# Designing a minibinder against a DUF805 domain-containing protein

The surface covered by the binder is helical and draws on both ends of the target chain, a DUF805 domain-containing protein from Xanthomonadales. It is rich in arginine, with polar side chains and small hydrophobic patches lying between the positive charges.

Target sequence: MREHLTRELIKARTGLIRTYVLHVVWFTVMCAFISLQWDKDGLKATVLLTLVTVPPVLFYTVRVHKLCRSIDPAARTVGLVPVLVTTLILSPFESGLILPAKNLLVANKVLRVHRQHAVVLATTGCGP

Starting binder, 84 residues: SPKEAKMMALVAQLLQKMNENANSPKGFAKAALGLDDIKYDMEMEAVPMLTEFNRLDPNDPEGAKQRDELADEIIALLEEILAN

Co-folded model of the target and the binder:
């Protein structure tokens, strides 16, 4: 039962890492266009690409939250309401940079604790 | 049994590595490449093998033989996991 949730969390974490890296790459390129004052058509393209990478990042952020809470109800992941508030009040770029990192760190802890617990239980019968 | 002692030492090393490597750059890179699924599967393959090792009766000659063979497999798997 918990093994299924753990496998789903690993998959969601992988998706979150991939989409987060892609978003950060395009955000960095966009910042480079702004800083170097390159042509306006290139700047418009990088802004669009950075914005397009936000919905997948936020989707996986929320999915990781739900899975972490299903495994460990005390997990301090960022859920849908804070994601919506941050996106609407601050910006979609900033919500895509900050919130995924928090959920990745908590997910790593949840996965570590689960894996350690499984190994400890398996070795309990080996006894000293 | 020296083999069982080696097996348990490797288990202790695995538990320590799990506690120390949660957010390393190498860990993020492996996750981005989808290698975390493989690592998880290898670690969770070891769990049922350890459980089966404990289930087998060491006082039964067939059980003792199977425990020895399984310990070799567990050691090999744990060494592979720890090398990463």
């Amino acid at each position: 039962m918990r093994e299924h949730l753990t496998r789903e969390l690993i998959k969601a974490r992988t998706g979150l890492i991939r989409t987060y890296v892609l978003h950060v790459v395009w955000f960095t390129v966009m910042c480079a266009f702004i800083s170097l004052q390159w042509d306006k058509d290139g700047l418009k393209a990088t802004v669009l690409l950075t914005l397009v990478t936000v919905p997948p990042v936020l989707f996986y952020t929320v999915r990781v939250h739900k899975l972490c809470r299903s495994i460990d109800p005390a997990a301090r992941t960022v859920g849908l309401v804070p994601v919506l508030v941050t996106t609407l009040i601050l910006s979609p770029f900033e919500s895509g940079l900050i919130l995924p990192a928090k959920n990745l760190l908590v997910a790593n802890k949840v996965l570590r604790v689960h894996r350690q617990h499984a190994v400890v239980l398996a070795t309990t019968g080996c006894g000293p | 049994s020296p083999k069982e002692a080696k097996m348990m030492a490797l288990v202790a090393q695995l538990l320590q590595k799990m506690n120390e490597n949660a957010n390393s750059p190498k860990g993020f890179a492996k996750a981005a490449l989808g290698l975390d699924d493989i690592k998880y599967d290898m670690e969770m393959e070891a769990v049922p093998m350890l459980t089966e090792f404990n289930r087998l009766d060491p006082n039964d000659p067939e059980g003792a033989k199977q425990r020895d063979e399984l310990a070799d497999e567990i050691i090999a798997l744990l060494e592979e996991i720890l090398a990463n």

Binder helix 1 lies along the target's C-terminal stretch, around Q116, V119 and T123. Helix 2 meets target I17 and R18, while helix 3 reaches both segments, from R7 and I10 to R115 and A122. All structures and binding outcomes here are computational predictions, and none has been tested by experiment.

Each variant is compared with the parent sequence, meaning the best design up to that point. Mutations always refer to the binder.

## 1. F28->W and D37->E

Together, F28->W in helix 2 and D37->E in helix 3 are predicted to strengthen binding. Phenylalanine rests against target I17, and the larger tryptophan keeps that contact while reaching L104 and N108. Aspartate only grazes target I10 and K11, whereas glutamate, one methylene longer, settles against both. Extra reach plausibly helps, although neither mutation is tested alone. Both enter the parent sequence.

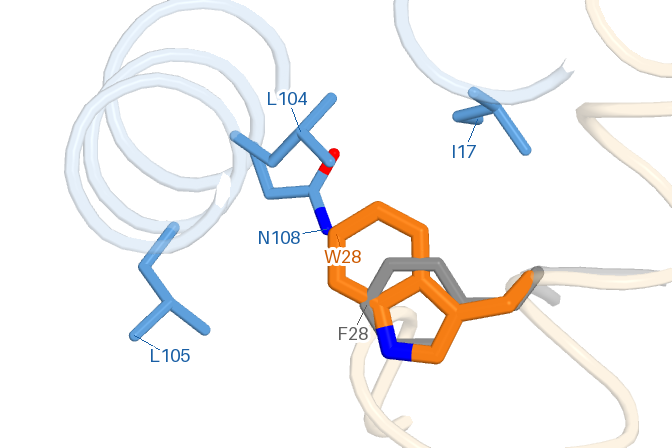
F28->W beside target I17, L104, L105 and N108, with the old side chain in gray, the new one in orange and target residues in blue. These views use one predicted model apiece and draw its polar contacts as dashes; the text counts only contacts that most of the models share.

## 2. F53->L

F53->L, in helix 3, is predicted to weaken binding greatly. The parent's phenylalanine has no consistent contact with the target, yet the leucine variant cannot be placed reliably on it. The contacts do not explain this result, though the ring may support the binder's own fold. F53 stays.

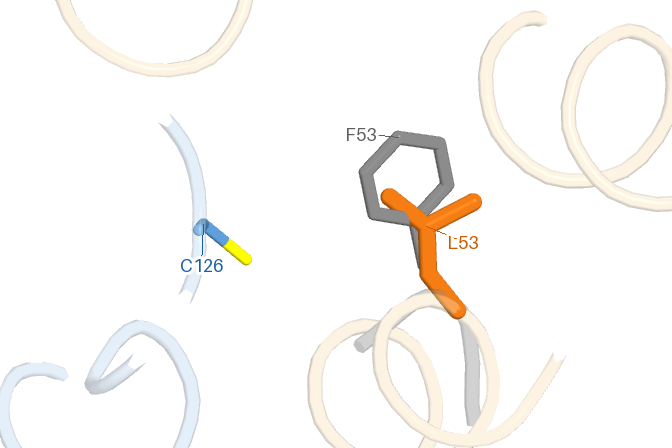
F53->L near target C126, overlaid on the parent's pose.

## 3. E37->K

The helix 3 mutation E37->K is computed to be highly unfavorable. Glutamate lies against target I10 and K11, and with lysine no dependable binding arrangement emerges. A likely reason is repulsion between the new positive charge and target K11 with its neighboring arginines. The parent sequence keeps E37.

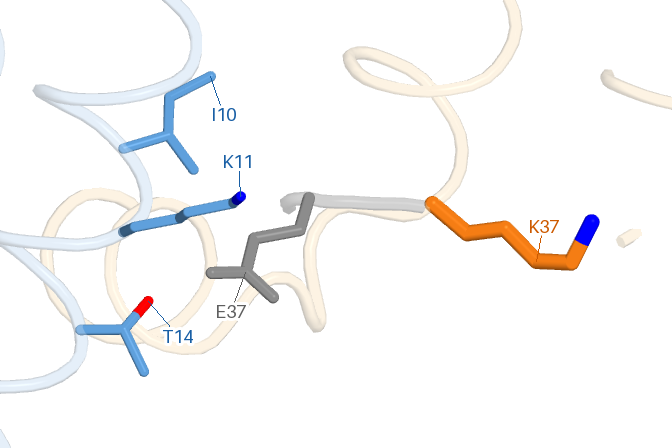
E37->K with target I10, K11 and T14, overlaid on the parent's pose.

## 4. N23->F and L33->T

With N23->F in the loop after helix 1 and L33->T in helix 2, predicted binding is much weaker. Binder N23 normally touches target L105 and hydrogen-bonds to N108, while binder L33 brushes target R18. The variant's position on the target is uncertain. Phenylalanine cannot replace an amide's hydrogen bond, which may matter, but this pair alone cannot separate the two effects. Neither mutation is carried forward from it.

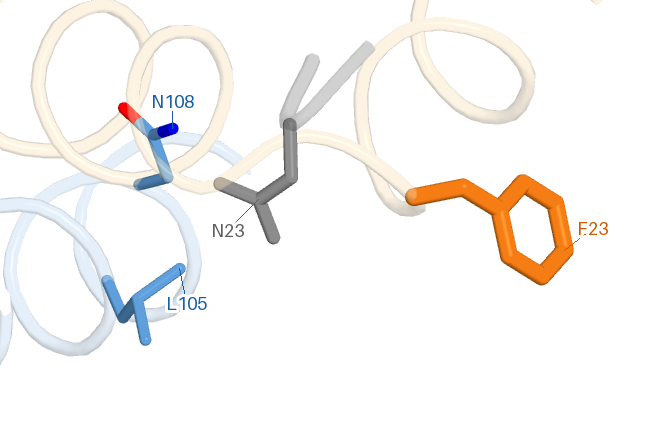
N23->F beside target L105 and N108, superimposed on the parent's pose.

## 5. K39->I

Predicted affinity increases greatly with K39->I in helix 3. Lysine has no stable target contact in the parent, and isoleucine only skims target R115. The larger changes occur elsewhere: binder D36 gains a salt bridge to target R115, binder N19 a hydrogen bond to target R112, and binder A22 a backbone hydrogen bond to target N108. Binder N23 loses its contact with target L105.

Removing a positive charge near target R115 probably lets the surrounding groups pair more favorably. I39 joins the parent sequence.

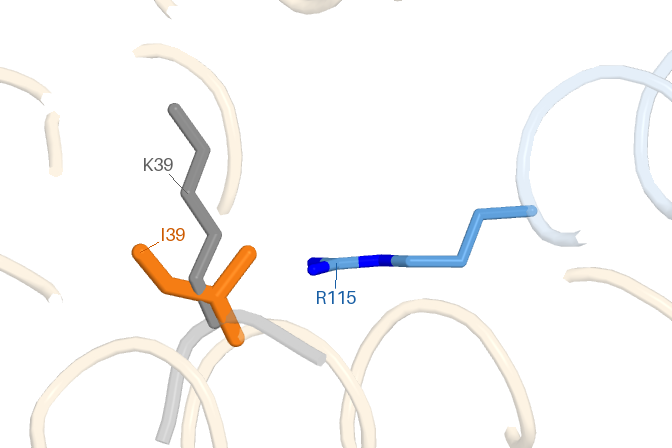
K39->I next to target R115.

## 6. A31->M and T51->L

Combining A31->M in helix 2 with T51->L in helix 3 is predicted to be damaging. Methionine retains alanine's backbone hydrogen bond to target T14 and adds contact with R13 and I17. Leucine sits against target A122, which threonine hardly reaches, and binder V47 also gains contact there.

However, the hydrogen bonds from binder N19 and A22 to target R112 and N108 disappear. The added bulk may shift the binder, trading polar pairing for less useful packing. The parent sequence is unchanged.

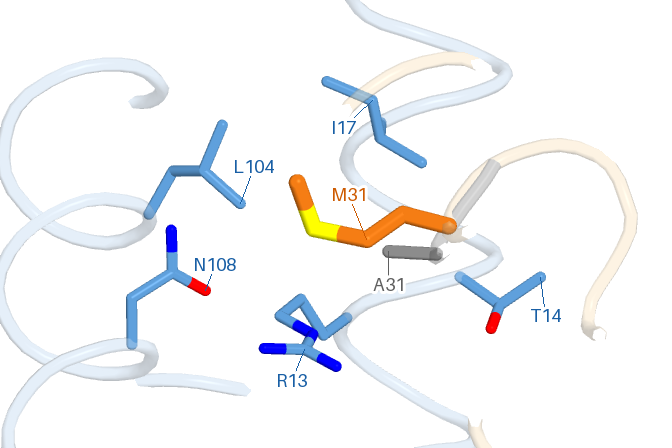
A31->M among target R13, T14, I17, L104 and N108.

## 7. N19->D

N19->D, in helix 1, is predicted to be tolerated, leaving binding about the same. Asparagine hydrogen-bonds to target R112 and Q116. Aspartate keeps the Q116 bond and forms a salt bridge with R112, while binder L14 and V47 pick up contacts with target V119 and A122, respectively. The cost of stripping water from a charged group may cancel these gains. N19 remains.

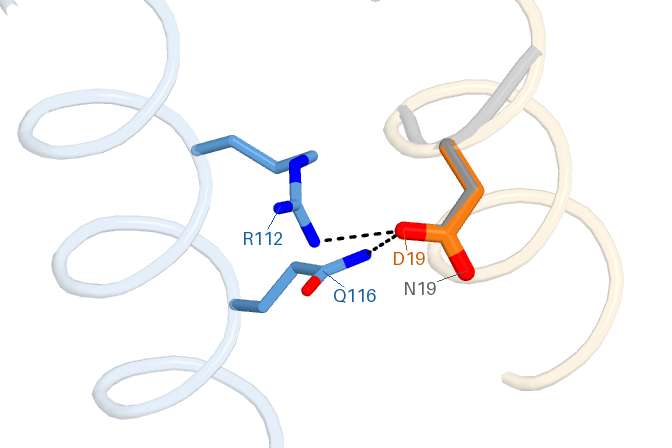
N19->D facing target R112 and Q116.

## 8. D36->E

Predicted affinity decreases with D36->E in helix 3. Aspartate forms salt bridges with target R13 and R115. Glutamate holds on to R115 and touches target I10, but loses R13. Since the charge is unchanged, the shorter side chain appears to position its carboxylate better between the arginines. The parent sequence retains D36.

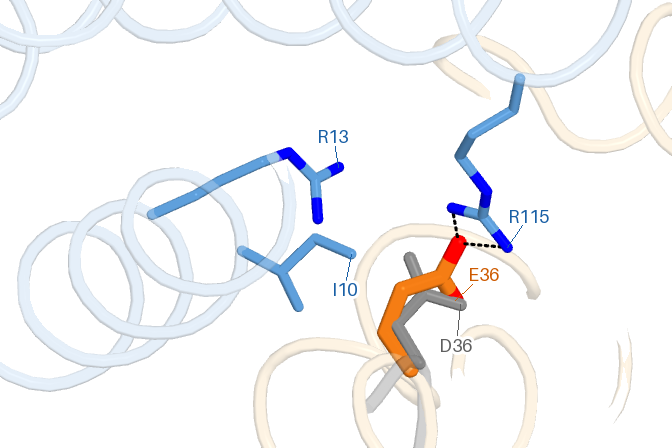
D36->E with target I10, R13 and R115.

## 9. M18->N

In helix 1, M18->N is computed to be strongly unfavorable. Methionine lies along target R115 and Q116, whereas asparagine scarcely reaches Q116. Binder N19 and N23 also lose their hydrogen bonds to target Q116 and N108, although binder N54 gains contact with target G125. A long nonpolar side chain can cover the aliphatic stems of arginine and glutamine, and that support probably steadies the nearby bonds. M18 is kept.

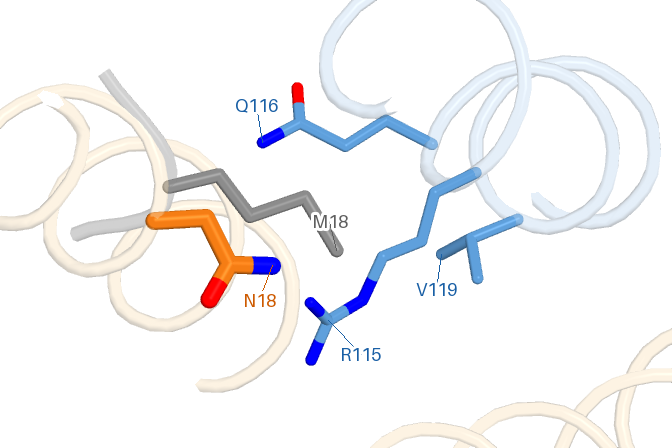
M18->N beside target R115, Q116 and V119.

## 10. L15->F

L15->F, also in helix 1, is predicted to weaken binding. Both side chains nestle against target Q116, V119 and V120, but the backbone hydrogen bond to Q116 is absent with phenylalanine. The rigid ring may alter the spacing between the helices without reaching any new residue. Leucine stays in the parent sequence.

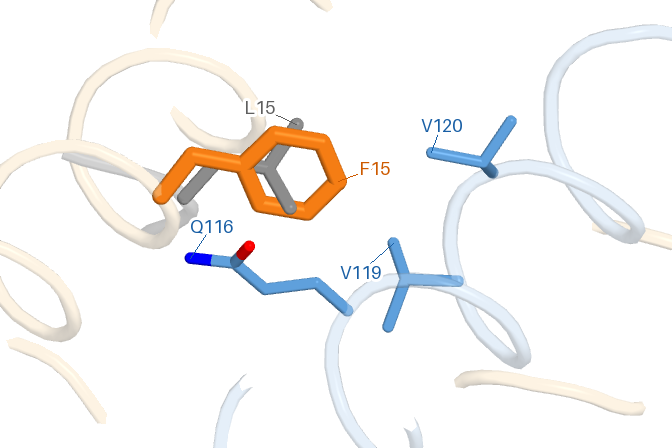
L15->F against target Q116, V119 and V120.

## 11. L33->T

On its own, L33->T in helix 2 is predicted to be advantageous. Leucine's glancing contact with target R18 gives way to a backbone hydrogen bond, perhaps because the smaller, more polar threonine lets the arginine approach. This suggests that N23->F was the main problem in variant 4, although the parent differed there. T33 is carried forward.

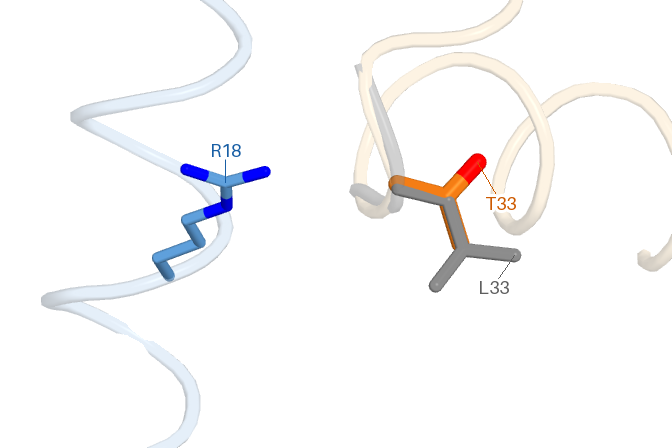
L33->T next to target R18.

## 12. A31->L

Predicted binding is far weaker with A31->L in helix 2. Alanine sits close enough to target T14 for a backbone hydrogen bond, and the leucine variant has no well-defined placement. Limited room would fit both this result and variant 6, where flexible methionine may be easier to accommodate than branched leucine. A31 remains.

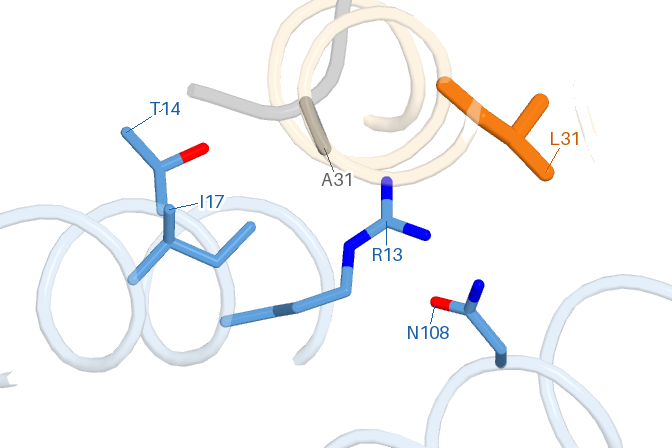
A31->L among target R13, T14, I17 and N108, overlaid on the parent's pose.

## 13. A22->R

A22->R, at the end of helix 1, is computed to be unfavorable. Alanine makes a backbone hydrogen bond with target N108, whereas arginine merely brushes that residue. Its bulk, or its positive charge near target K109 and R112, may prevent a close approach. The parent sequence keeps alanine.

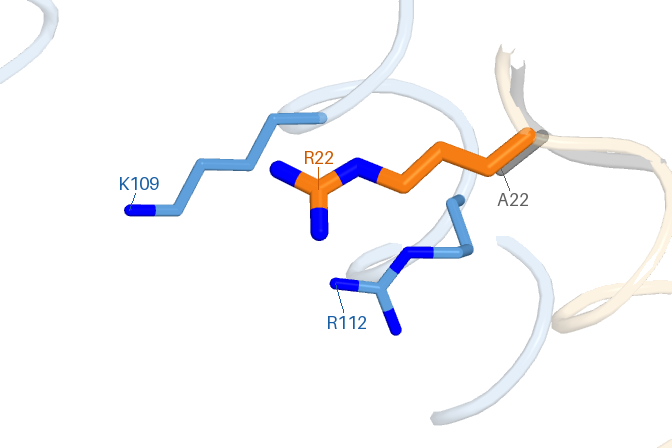
A22->R near target K109 and R112.

## 14. A32->Q and E43->F

Pairing A32->Q in helix 2 with E43->F in helix 3 is predicted to be severely damaging. In the parent, binder A32 makes a backbone hydrogen bond with target R18, and binder E43 forms a salt bridge with target R115. The variant yields no trustworthy model of the complex. Glutamine may crowd a tight spot, and phenylalanine cannot form a salt bridge, so either could be responsible. Both are set aside.

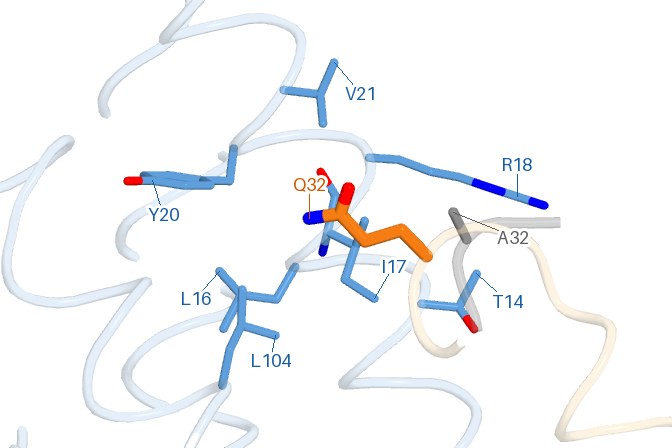
A32->Q with surrounding target residues including T14, I17, R18 and V21, superimposed on the parent's pose.

## 15. D36->E and M44->E

Predicted affinity decreases sharply when D36->E and M44->E are combined in helix 3. Binder D36 normally bridges target R13 and R115, while binder M44 leans on target E3. How the variant would sit on the target is unclear. D36->E alone carries a smaller penalty in variant 8, on an earlier parent, so placing another acid beside target E3 plausibly adds to the loss. Neither mutation is adopted.

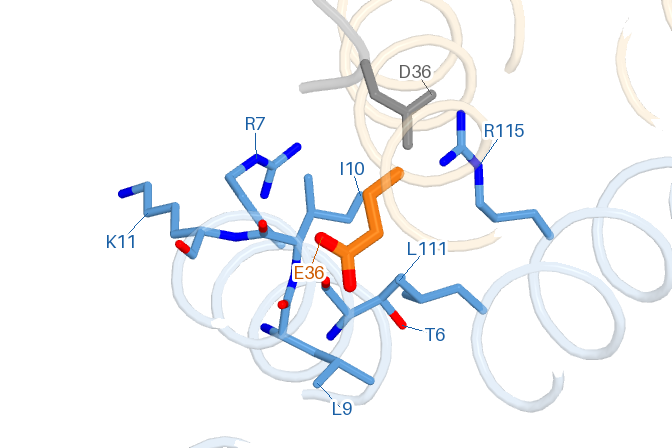
D36->E with nearby target residues including R7, I10, K11 and R115, overlaid on the parent's pose.

## 16. D41->S

D41->S, in helix 3, is predicted to weaken binding substantially. Aspartate forms a salt bridge with target R7, and with serine the binder finds no convincing orientation. A short, neutral hydroxyl group cannot supply the same attraction, which suggests that this charge pair helps anchor the helix. D41 stays.

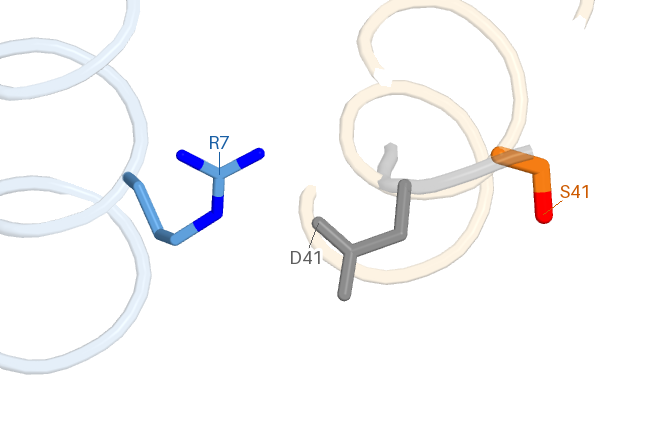
D41->S beside target R7, superimposed on the parent's pose.

## 17. E43->R

The helix 3 mutation E43->R is computed to be very unfavorable. Glutamate pairs with target R115, whereas the arginine variant cannot be positioned with any certainty. Reversing the charge probably turns attraction into repulsion. Variant 14 also removes this acid and fares poorly, consistent with an important salt bridge. The parent sequence keeps E43.

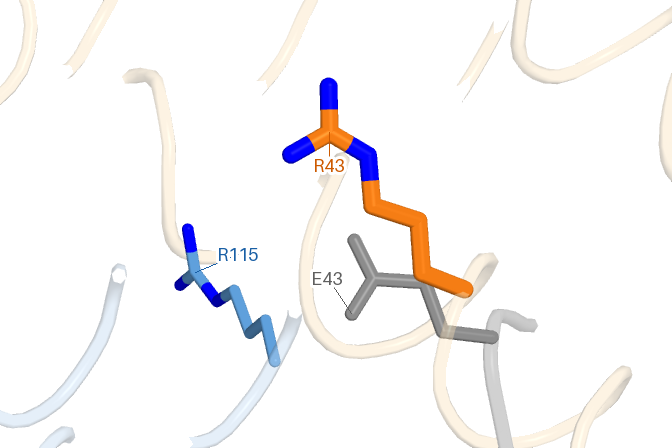
E43->R facing target R115.

## The best design and what the target favors

The best design in the series is variant 11, which carries F28->W, L33->T, D37->E and K39->I. Its predicted binding is much stronger than that of the starting binder, and its interface is modelled with confidence.

Final binder sequence: SPKEAKMMALVAQLLQKMNENANSPKGWAKAATGLDEIIYDMEMEAVPMLTEFNRLDPNDPEGAKQRDELADEIIALLEEILAN

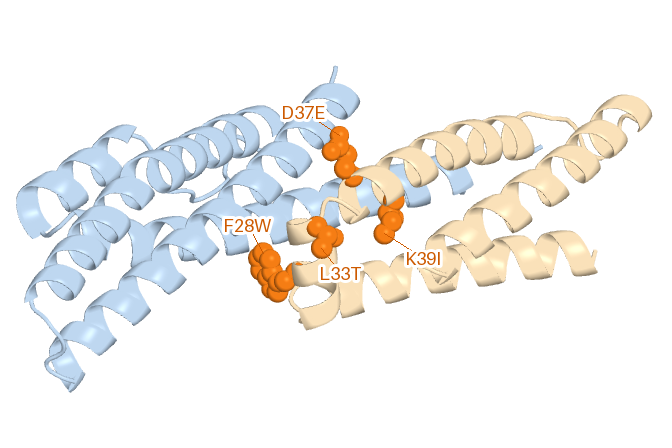
The whole final complex, with the target in pale blue, the binder in pale orange and the side chains that differ from the start as orange spheres.

The predictions favor well-placed acids on binder helix 3: D36 between target R13 and R115, E37 at target K11, D41 at target R7, and E43 at target R115. Position 36 prefers aspartate to glutamate, and position 39 prefers neutral isoleucine to lysine. Extra negative charge is not automatically useful, since it brings no gain at 19 and is suspect at 44.

Hydrophobic side chains of suitable shape accompany these charges. The models favor leucine at binder position 15 and methionine at 18, against the target's C-terminal helix, and tryptophan at 28, tested only together with E37. Binder Y40 spans both target segments, though it is never varied, and F53 is worth retaining despite its lack of a steady contact.

Where the binder makes backbone hydrogen bonds at 22, 31 and 33, compact residues are preferred: alanine at the first two and threonine at the third. Paired mutations more tentatively support alanine at 32 and asparagine at 23. The predictions argue against crowding these close approaches, removing the acids that face the target's arginines, or putting positive charge at binder positions 22, 37, 39 and 43.